# Shaping an antibody interface against a GNAT acetyltransferase

The target is an N-acetylglutamate synthase-like GNAT family acetyltransferase from *Oikeobacillus pervagus*.

Target sequence: MLKTIRKASEKDVDRIMKFLQEAKVSTADVDSQLHPFLLLESDNGEVLATLGIHMQEGKGLLRSLVISPCVEQYEVVALFREAFKFAVEERLEKIYLYTKLNSAVDFFHLLGFQKVDVDDSPSFVKSYKQFSEAILMEKSFSV

Starting antibody Fv: VH: QVQLVQSGAEVKKPGASVKVSCKASGYTFTSYKISWVRQAPGQGLEWMGVISPYASTQYAQKLQGRVTMTTDTSTSTAYMELRSLRSDDTAVYYCARSTVWGMDVWGQGTTVTVSS VL: DIQMTQSPSSLSASVGDRVTITCRASEDIDFFLSWYQQKPGKAPKLLIYAAIILHTGVPSRFSGSGSGTDFTLTISSLQPEDFATYYCQQRLLGHTFGQGTKLEIK

Modelled complex:
Amino acid sequence: MLKTIRKASEKDVDRIMKFLQEAKVSTADVDSQLHPFLLLESDNGEVLATLGIHMQEGKGLLRSLVISPCVEQYEVVALFREAFKFAVEERLEKIYLYTKLNSAVDFFHLLGFQKVDVDDSPSFVKSYKQFSEAILMEKSFSV
Amino acid sequence: QVQLVQSGAEVKKPGASVKVSCKASGYTFTSYKISWVRQAPGQGLEWMGVISPYASTQYAQKLQGRVTMTTDTSTSTAYMELRSLRSDDTAVYYCARSTVWGMDVWGQGTTVTVSS
Amino acid sequence: DIQMTQSPSSLSASVGDRVTITCRASEDIDFFLSWYQQKPGKAPKLLIYAAIILHTGVPSRFSGSGSGTDFTLTISSLQPEDFATYYCQQRLLGHTFGQGTKLEIK
Repeated sequence: MLKTIRKASEKDVDRIMKFLQEAKVSTADVDSQLHPFLLLESDNGEVLATLGIHMQEGKGLLRSLVISPCVEQYEVVALFREAFKFAVEERLEKIYLYTKLNSAVDFFHLLGFQKVDVDDSPSFVKSYKQFSEAILMEKSFSV
Repeated sequence: QVQLVQSGAEVKKPGASVKVSCKASGYTFTSYKISWVRQAPGQGLEWMGVISPYASTQYAQKLQGRVTMTTDTSTSTAYMELRSLRSDDTAVYYCARSTVWGMDVWGQGTTVTVSS
Repeated sequence: DIQMTQSPSSLSASVGDRVTITCRASEDIDFFLSWYQQKPGKAPKLLIYAAIILHTGVPSRFSGSGSGTDFTLTISSLQPEDFATYYCQQRLLGHTFGQGTKLEIK
């Protein structure tokens, strides 16, 4: 059976909210703003992963990453590569993410992110920092 | 407390079939894939295939047509059936929970002996 | 199927030695490779995933490197409990294993 990666639409809101709630992740990004989401779906339409993309002033912040444990590693990579394609199509100069785990840092390095100082990041990115120990990572795109 | 418990050892004749069970506990069975791996005596690990929570399967090319993997979500049990057994199917058969990170929890193994 | 070839098939080493085991894929598998340890009579145990990332609880003397087709598992200072058989596994198309590398005490 073939899994798909696609942009969410208005019809997906309830399904995304349910998936985030079951993972105990904030649904505020889904309710209050029409931010782009990417979905990984099974062939019977079940949500297997989500990735939200907040855009401001030519920069992006990746948020609300939730991955079902049954997802394959190459599917996680495919989800991020679709996010990079989307970022290039939207002419984003850079994208950011926060992470708390050192093993996740190593994984994001494999995807082309690098650690950066929060103080050097855009103010909207700073405003999303929720934990003092969070590590900010950045990926740049060539123009 | 995540645990996979497999059915007991089997002795079979060539041409028969074997069905090995793998009962899961301590986690949400429908959230993970189950992989099957076998190991002939003195040999390395051989990946046999994987079944998703949605009954989607992928089998090793060598075994295509002889193997069937199924699940019963009501009992949290995975099954592997191997048909048209040959003497070189003699092995220990493992089930393992597959995640995005790899095969992190393994069953104890089931010895299947195929002899005339 | 993607073929995985390990080298060497076996080796002998002493406690404290640095050991390197290699794994080669028949085609590009990016970083979709895991390493496992298996002791006699036991099920395998996951050591490394994504070619370089240590699984939870794995000692830091283990490390992985490589991408594409050539991969390496390194044990920086062997301990008595490290004598085992080691397997690589590609996780791109199917999940085929290498033939294994048996690490024995010298």

Numbering is sequential along each chain, and residues without a heavy-chain or light-chain label belong to the target.

The site combines a loop, Pro69 to Glu72, with a helical surface that includes Gln73, Tyr74, Val77, Arg81, Phe107 and Leu110. Initially, the heavy chain lies mainly over the loop and the light chain over the helices. Every effect is judged by computation from predicted structures, with nothing measured in a laboratory. Each variant is built on the baseline, the best design so far.

## 1. Heavy-chain K33R and V100I

With heavy-chain K33R and V100I, the modelled interface improves. Arginine keeps the salt bridge to Glu72, adds a hydrogen bond to the Pro69 backbone and avoids lysine's close approach to the like-charged Lys3, all plausibly helpful. Isoleucine retains valine's backbone hydrogen bond to Gln73 but loses contact with Val71. Some other contacts disappear, including the hydrogen bond from heavy-chain Tyr54 to Glu46. The pair shares the credit and enters the baseline.

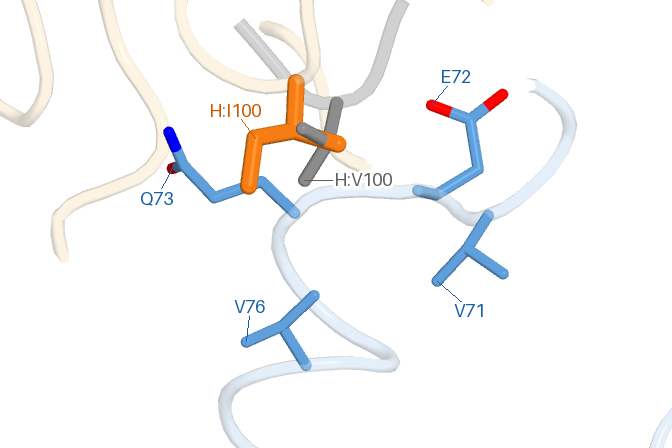
Heavy-chain V100I beside Val71, Glu72, Gln73 and Val76, with the old side chain gray, the new one orange and target residues blue. Each close-up shows one of several predicted models, with close polar atoms joined by dashes; the discussion ignores those that don't recur across predictions.

## 2. Heavy-chain S31K and S52A

Heavy-chain S31K and S52A leave the ranking essentially unchanged. Lysine only grazes Pro69, as serine does. Alanine sheds a hydroxyl and rests against Pro69 as well as Cys70, without evident net benefit. Neither is kept.

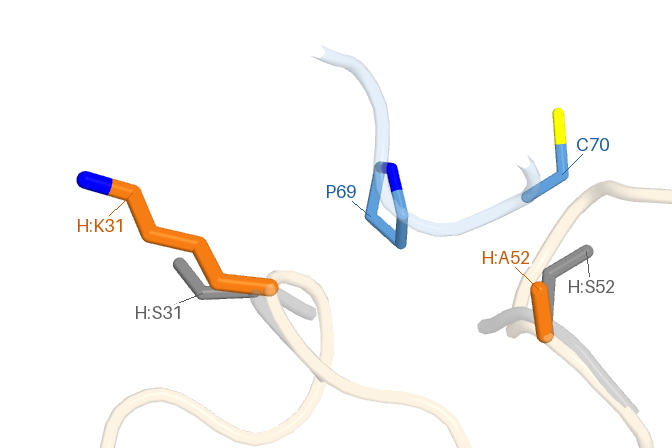
Heavy-chain S52A and S31K with Pro69 and Cys70.

## 3. Heavy-chain W101R, light-chain Y49F and A50P

Combining heavy-chain W101R with light-chain Y49F and A50P is predicted to destabilize the complex greatly. No reliable binding arrangement emerges, so only the old contacts offer clues. Tryptophan lies against Gln73 and Phe107, where a charge may be unwelcome, while proline could distort its light-chain loop. The baseline stands.

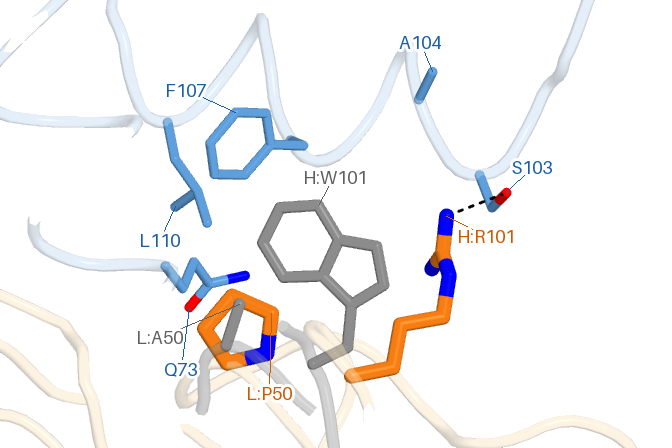
Heavy-chain W101R and light-chain A50P near Gln73, Phe107 and Leu110.

## 4. Heavy-chain S52A and W101F, light-chain R91S

The variant carrying heavy-chain S52A and W101F with light-chain R91S is expected to be a stronger binder. Phenylalanine gives up Gln73 but preserves aromatic packing with Phe107, and alanine again spans Pro69 and Cys70. Serine replaces an arginine that only skims Glu72 and Tyr74, perhaps removing poorly used bulk and charge. All three carry forward, their separate contributions unresolved.

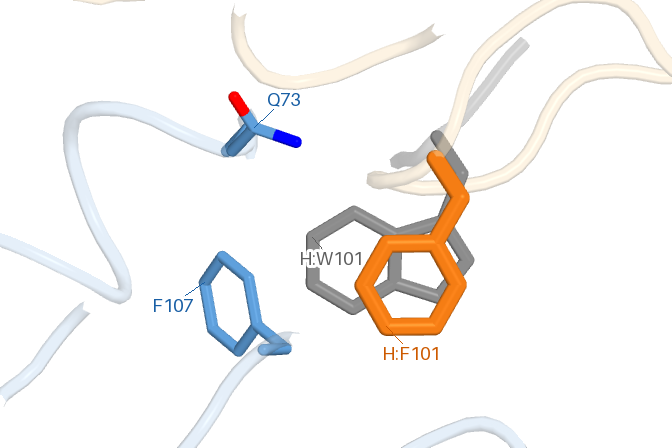
Heavy-chain W101F with Gln73 and Phe107.

## 5. Heavy-chain S31E and A55Q, light-chain L92Y

With heavy-chain S31E and A55Q plus light-chain L92Y, the design ranks far worse. The antibody shifts: the new glutamate pairs with Lys100, glutamine meets Pro69 instead of Cys70, and tyrosine forms backbone hydrogen bonds with Gln73 and Tyr74. These gains apparently cannot offset the losses, including the salt bridge from heavy-chain Arg33 to Glu72. The variant is dropped.

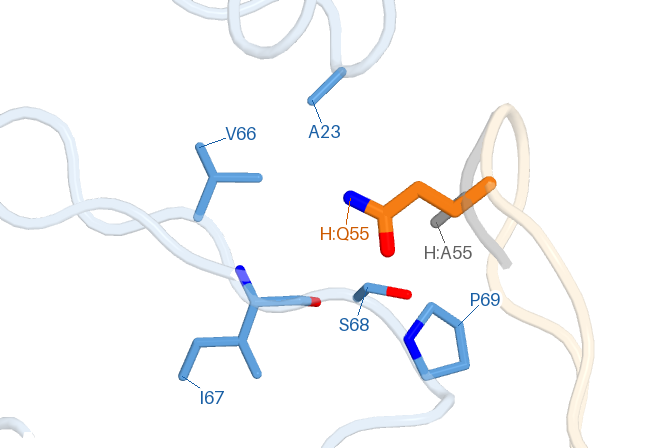
Heavy-chain A55Q near Ile67, Ser68 and Pro69, with the old binder laid onto the new pose.

## 6. Heavy-chain I100T, light-chain A50Q

Heavy-chain I100T with light-chain A50Q is expected to reduce affinity sharply. The antibody cannot be placed with confidence. Threonine puts a hydroxyl where isoleucine contacts Gln73 and Val76, and glutamine may crowd the space beside Gln73 and Leu110. Either could be responsible, and neither is retained.

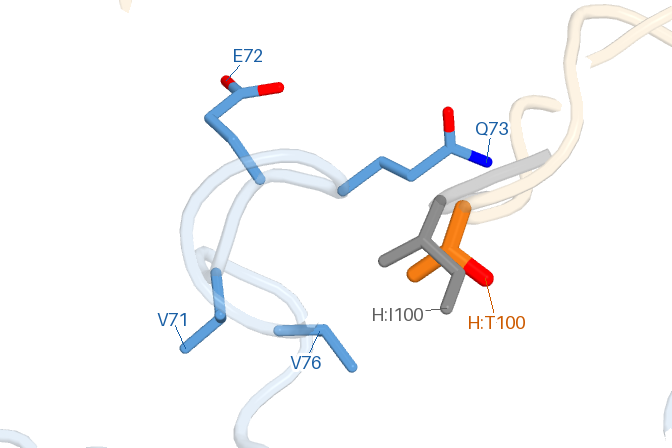
Heavy-chain I100T with Glu72, Gln73 and Val76.

## 7. Light-chain F32Y, Y49K and A50S

The modelled interface deteriorates with light-chain F32Y, Y49K and A50S. Tyrosine keeps phenylalanine's contacts with Gln73, Tyr74 and Val77, lysine remains peripheral near Ser103, and serine gains a hydrogen bond to Gln73. These contacts do not explain the decline. The baseline is unchanged.

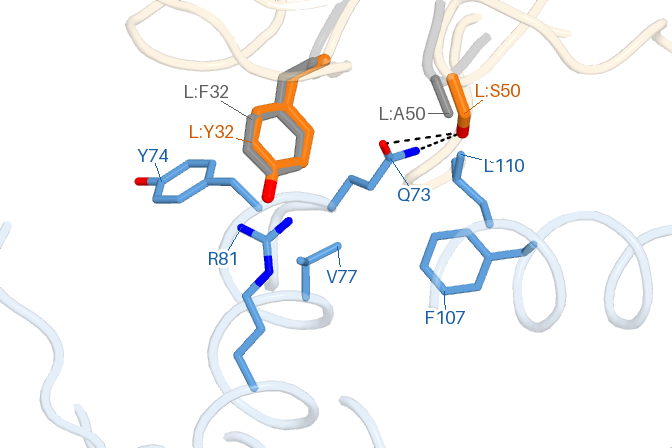
Light-chain F32Y and A50S near Gln73, Tyr74, Val77 and Leu110.

## 8. Heavy-chain I100L, light-chain F31V and L92I

Heavy-chain I100L with light-chain F31V and L92I is expected to give a much weaker binder. Its placement is uncertain, and it is discarded. All three positions stay hydrophobic, which suggests that shape matters: branching changes beside Val76 and Tyr74, and the ring covering Val77 and Leu110 disappears.

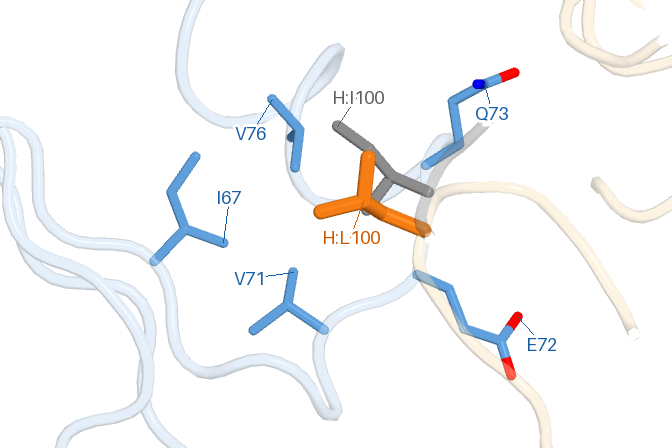
Heavy-chain I100L with Val71, Gln73 and Val76.

## 9. Heavy-chain T30Q, light-chain F32N and S91T

Together, heavy-chain T30Q and light-chain F32N and S91T rank far worse. Asparagine only brushes Gln73 and Tyr74, whereas phenylalanine sits against both and reaches Val77. Lost aromatic packing is the likeliest cause, since the other two positions make little contact before or after. None is kept.

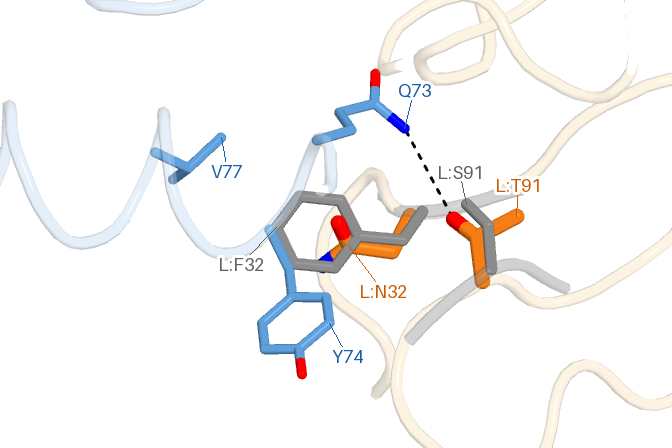
Light-chain F32N and S91T beside Gln73, Tyr74 and Val77.

## 10. Light-chain F31Y, A50I and H95F

Light-chain F31Y, A50I and H95F are predicted to destabilize the complex severely. No dependable pose results. Phenylalanine cannot reproduce histidine's hydrogen bond to Glu72, and the other substitutions add a hydroxyl and bulk near Leu110, where room may be limited. The baseline holds.

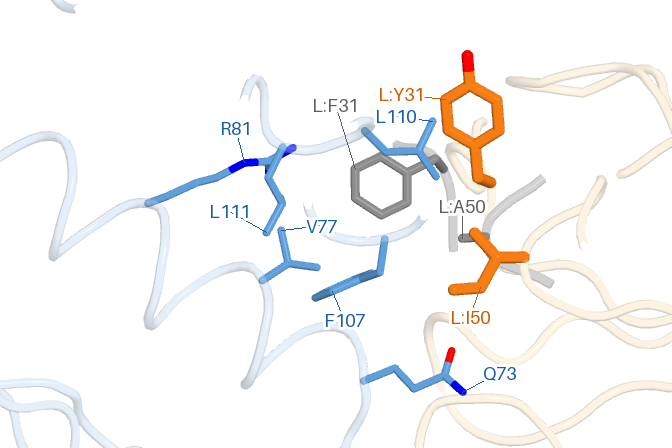
Light-chain F31Y and A50I near Gln73, Val77 and Leu110.

## 11. Heavy-chain S31T, light-chain I53L

Pairing heavy-chain S31T with light-chain I53L is expected to reduce affinity. Threonine remains at the fringe of Pro69, while leucine adds Leu110 to the existing contacts with Asp106 and Phe107. Elsewhere, light-chain His95 loses its hydrogen bond to Glu72, which may outweigh the extra packing. Both substitutions are dropped.

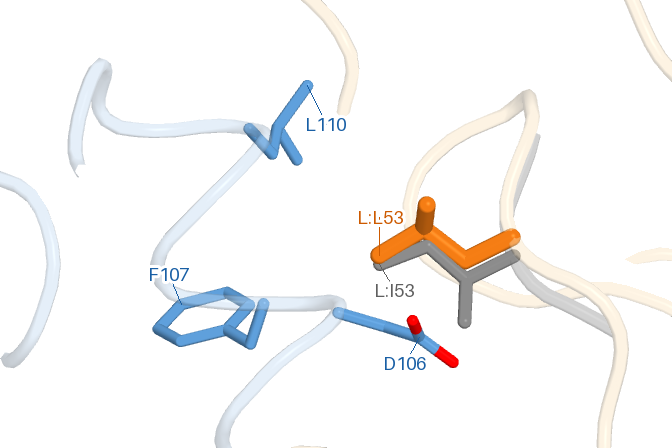
Light-chain I53L with Asp106, Phe107 and Leu110.

## 12. Light-chain Y49Q, I52A and S91Y

With light-chain Y49Q, I52A and S91Y, the modelled interface deteriorates greatly. Glutamine only skims Ser103 and Asp106, alanine loses Leu110, and the bulky tyrosine meets Gln73. The antibody moves, possibly to accommodate that ring, and heavy-chain Arg33 again parts from Glu72. The baseline stays.

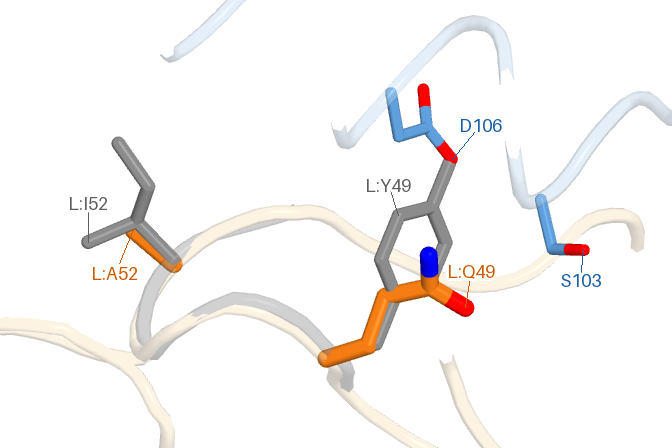
Light-chain Y49Q and I52A near Ser103 and Asp106, with the old binder laid onto the new pose.

## 13. Heavy-chain S31K and T57P, light-chain I52T

Heavy-chain S31K and T57P with light-chain I52T are expected to enhance affinity. The contacts offer no clear reason: lysine hardly reaches Pro69, heavy-chain position 57 has no consistent partner before or after, and the light-chain threonine loosens contact with Leu110. Proline might steady its loop, but that is conjecture. All three join the baseline.

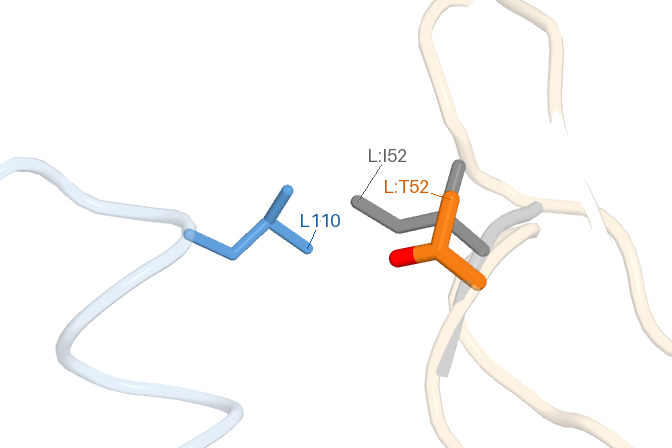
Light-chain I52T beside Leu110.

## 14. Heavy-chain R33F and Q58Y

The variant with heavy-chain R33F and Q58Y is expected to be a far weaker binder. It finds no convincing placement. Phenylalanine cannot replace arginine's salt bridge to Glu72, a likely cause, although the larger tyrosine near that same glutamate may contribute. Neither carries forward.

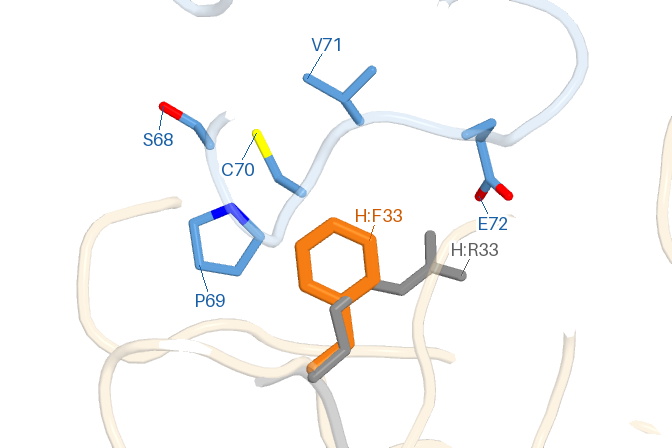
Heavy-chain R33F near Pro69, Cys70 and Glu72, with the variant laid onto the earlier design's pose.

## 15. Heavy-chain A52T, A55R and I100A

With heavy-chain A52T, A55R and I100A, the design ranks about the same. Threonine maintains contact with Pro69 and Cys70, and arginine adds a salt bridge to Glu46. Alanine loses Val76 but keeps the backbone hydrogen bond to Gln73, which needs no large side chain. Gains and losses may cancel, and the baseline remains.

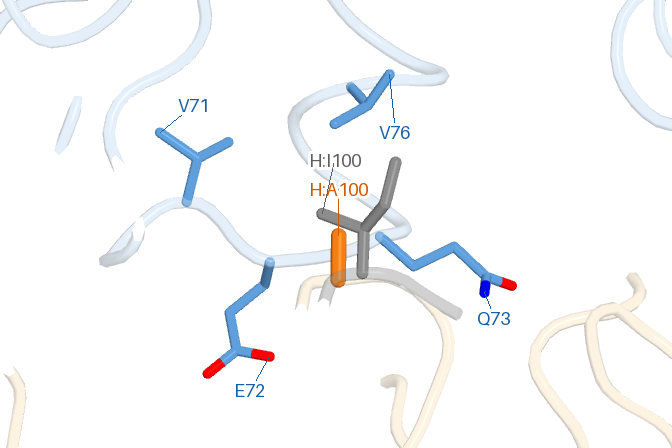
Heavy-chain I100A with Glu72, Gln73 and Val76.

## 16. Heavy-chain A52F, light-chain L92F and H95R

Heavy-chain A52F with light-chain L92F and H95R is predicted to destabilize the complex strongly. The binding geometry is unresolved. The new rings may crowd Pro69, Cys70 and Tyr74, and arginine, despite its complementary charge, may be too long to replace histidine at Glu72. The variant is set aside.

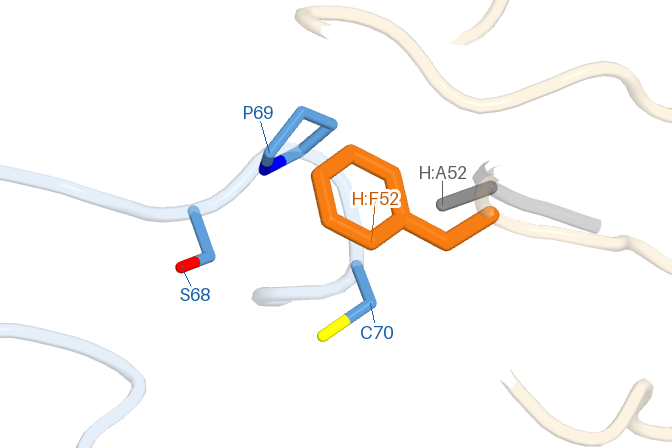
Heavy-chain A52F near Ser68, Pro69 and Cys70, with the variant laid onto the earlier design's pose.

## What the target wants from a binder

Variant 13 is the overall best, ranking far better than the start, with a confidently predicted interface. It carries heavy-chain S31K, K33R, S52A, T57P, V100I and W101F, plus light-chain I52T and R91S.

Final sequence: VH: QVQLVQSGAEVKKPGASVKVSCKASGYTFTKYRISWVRQAPGQGLEWMGVIAPYASPQYAQKLQGRVTMTTDTSTSTAYMELRSLRSDDTAVYYCARSTIFGMDVWGQGTTVTVSS VL: DIQMTQSPSSLSASVGDRVTITCRASEDIDFFLSWYQQKPGKAPKLLIYAATILHTGVPSRFSGSGSGTDFTLTISSLQPEDFATYYCQQSLLGHTFGQGTKLEIK

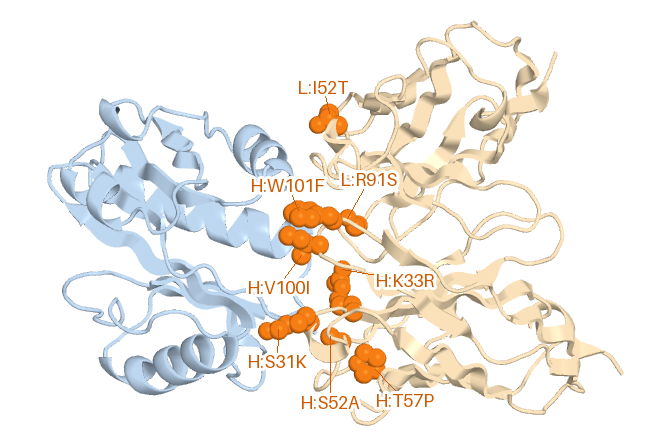
The final complex, with the target pale blue, the binder pale orange and side chains that differ from the start as orange spheres.

At the target loop, the predictions favor polar partners for Glu72: a salt bridge from heavy-chain Arg33 and a hydrogen bond from light-chain His95. A small residue at heavy-chain position 52 fits against Pro69 and Cys70, with heavy-chain Ala55 also touching Cys70. Heavy-chain Ile100 reaches Val76 and bonds to Gln73 through its backbone, although alanine is tolerated there in one combination.

On the helices, they favor well-fitted hydrophobic side chains. Heavy-chain Phe101 and light-chain Ile53 meet Phe107, light-chain Phe31 covers Val77 and Leu110, and light-chain Phe32 and Leu92 share Tyr74. Light-chain Asp30 supplies a negative charge for Arg81.

Since every variant combines substitutions, the cautions are inferences. The predictions argue against removing the partners of Glu72, stripping the light-chain rings from Val77, adding bulk at heavy-chain position 52 or light-chain position 50, and accepting new contacts at the cost of a shifted pose.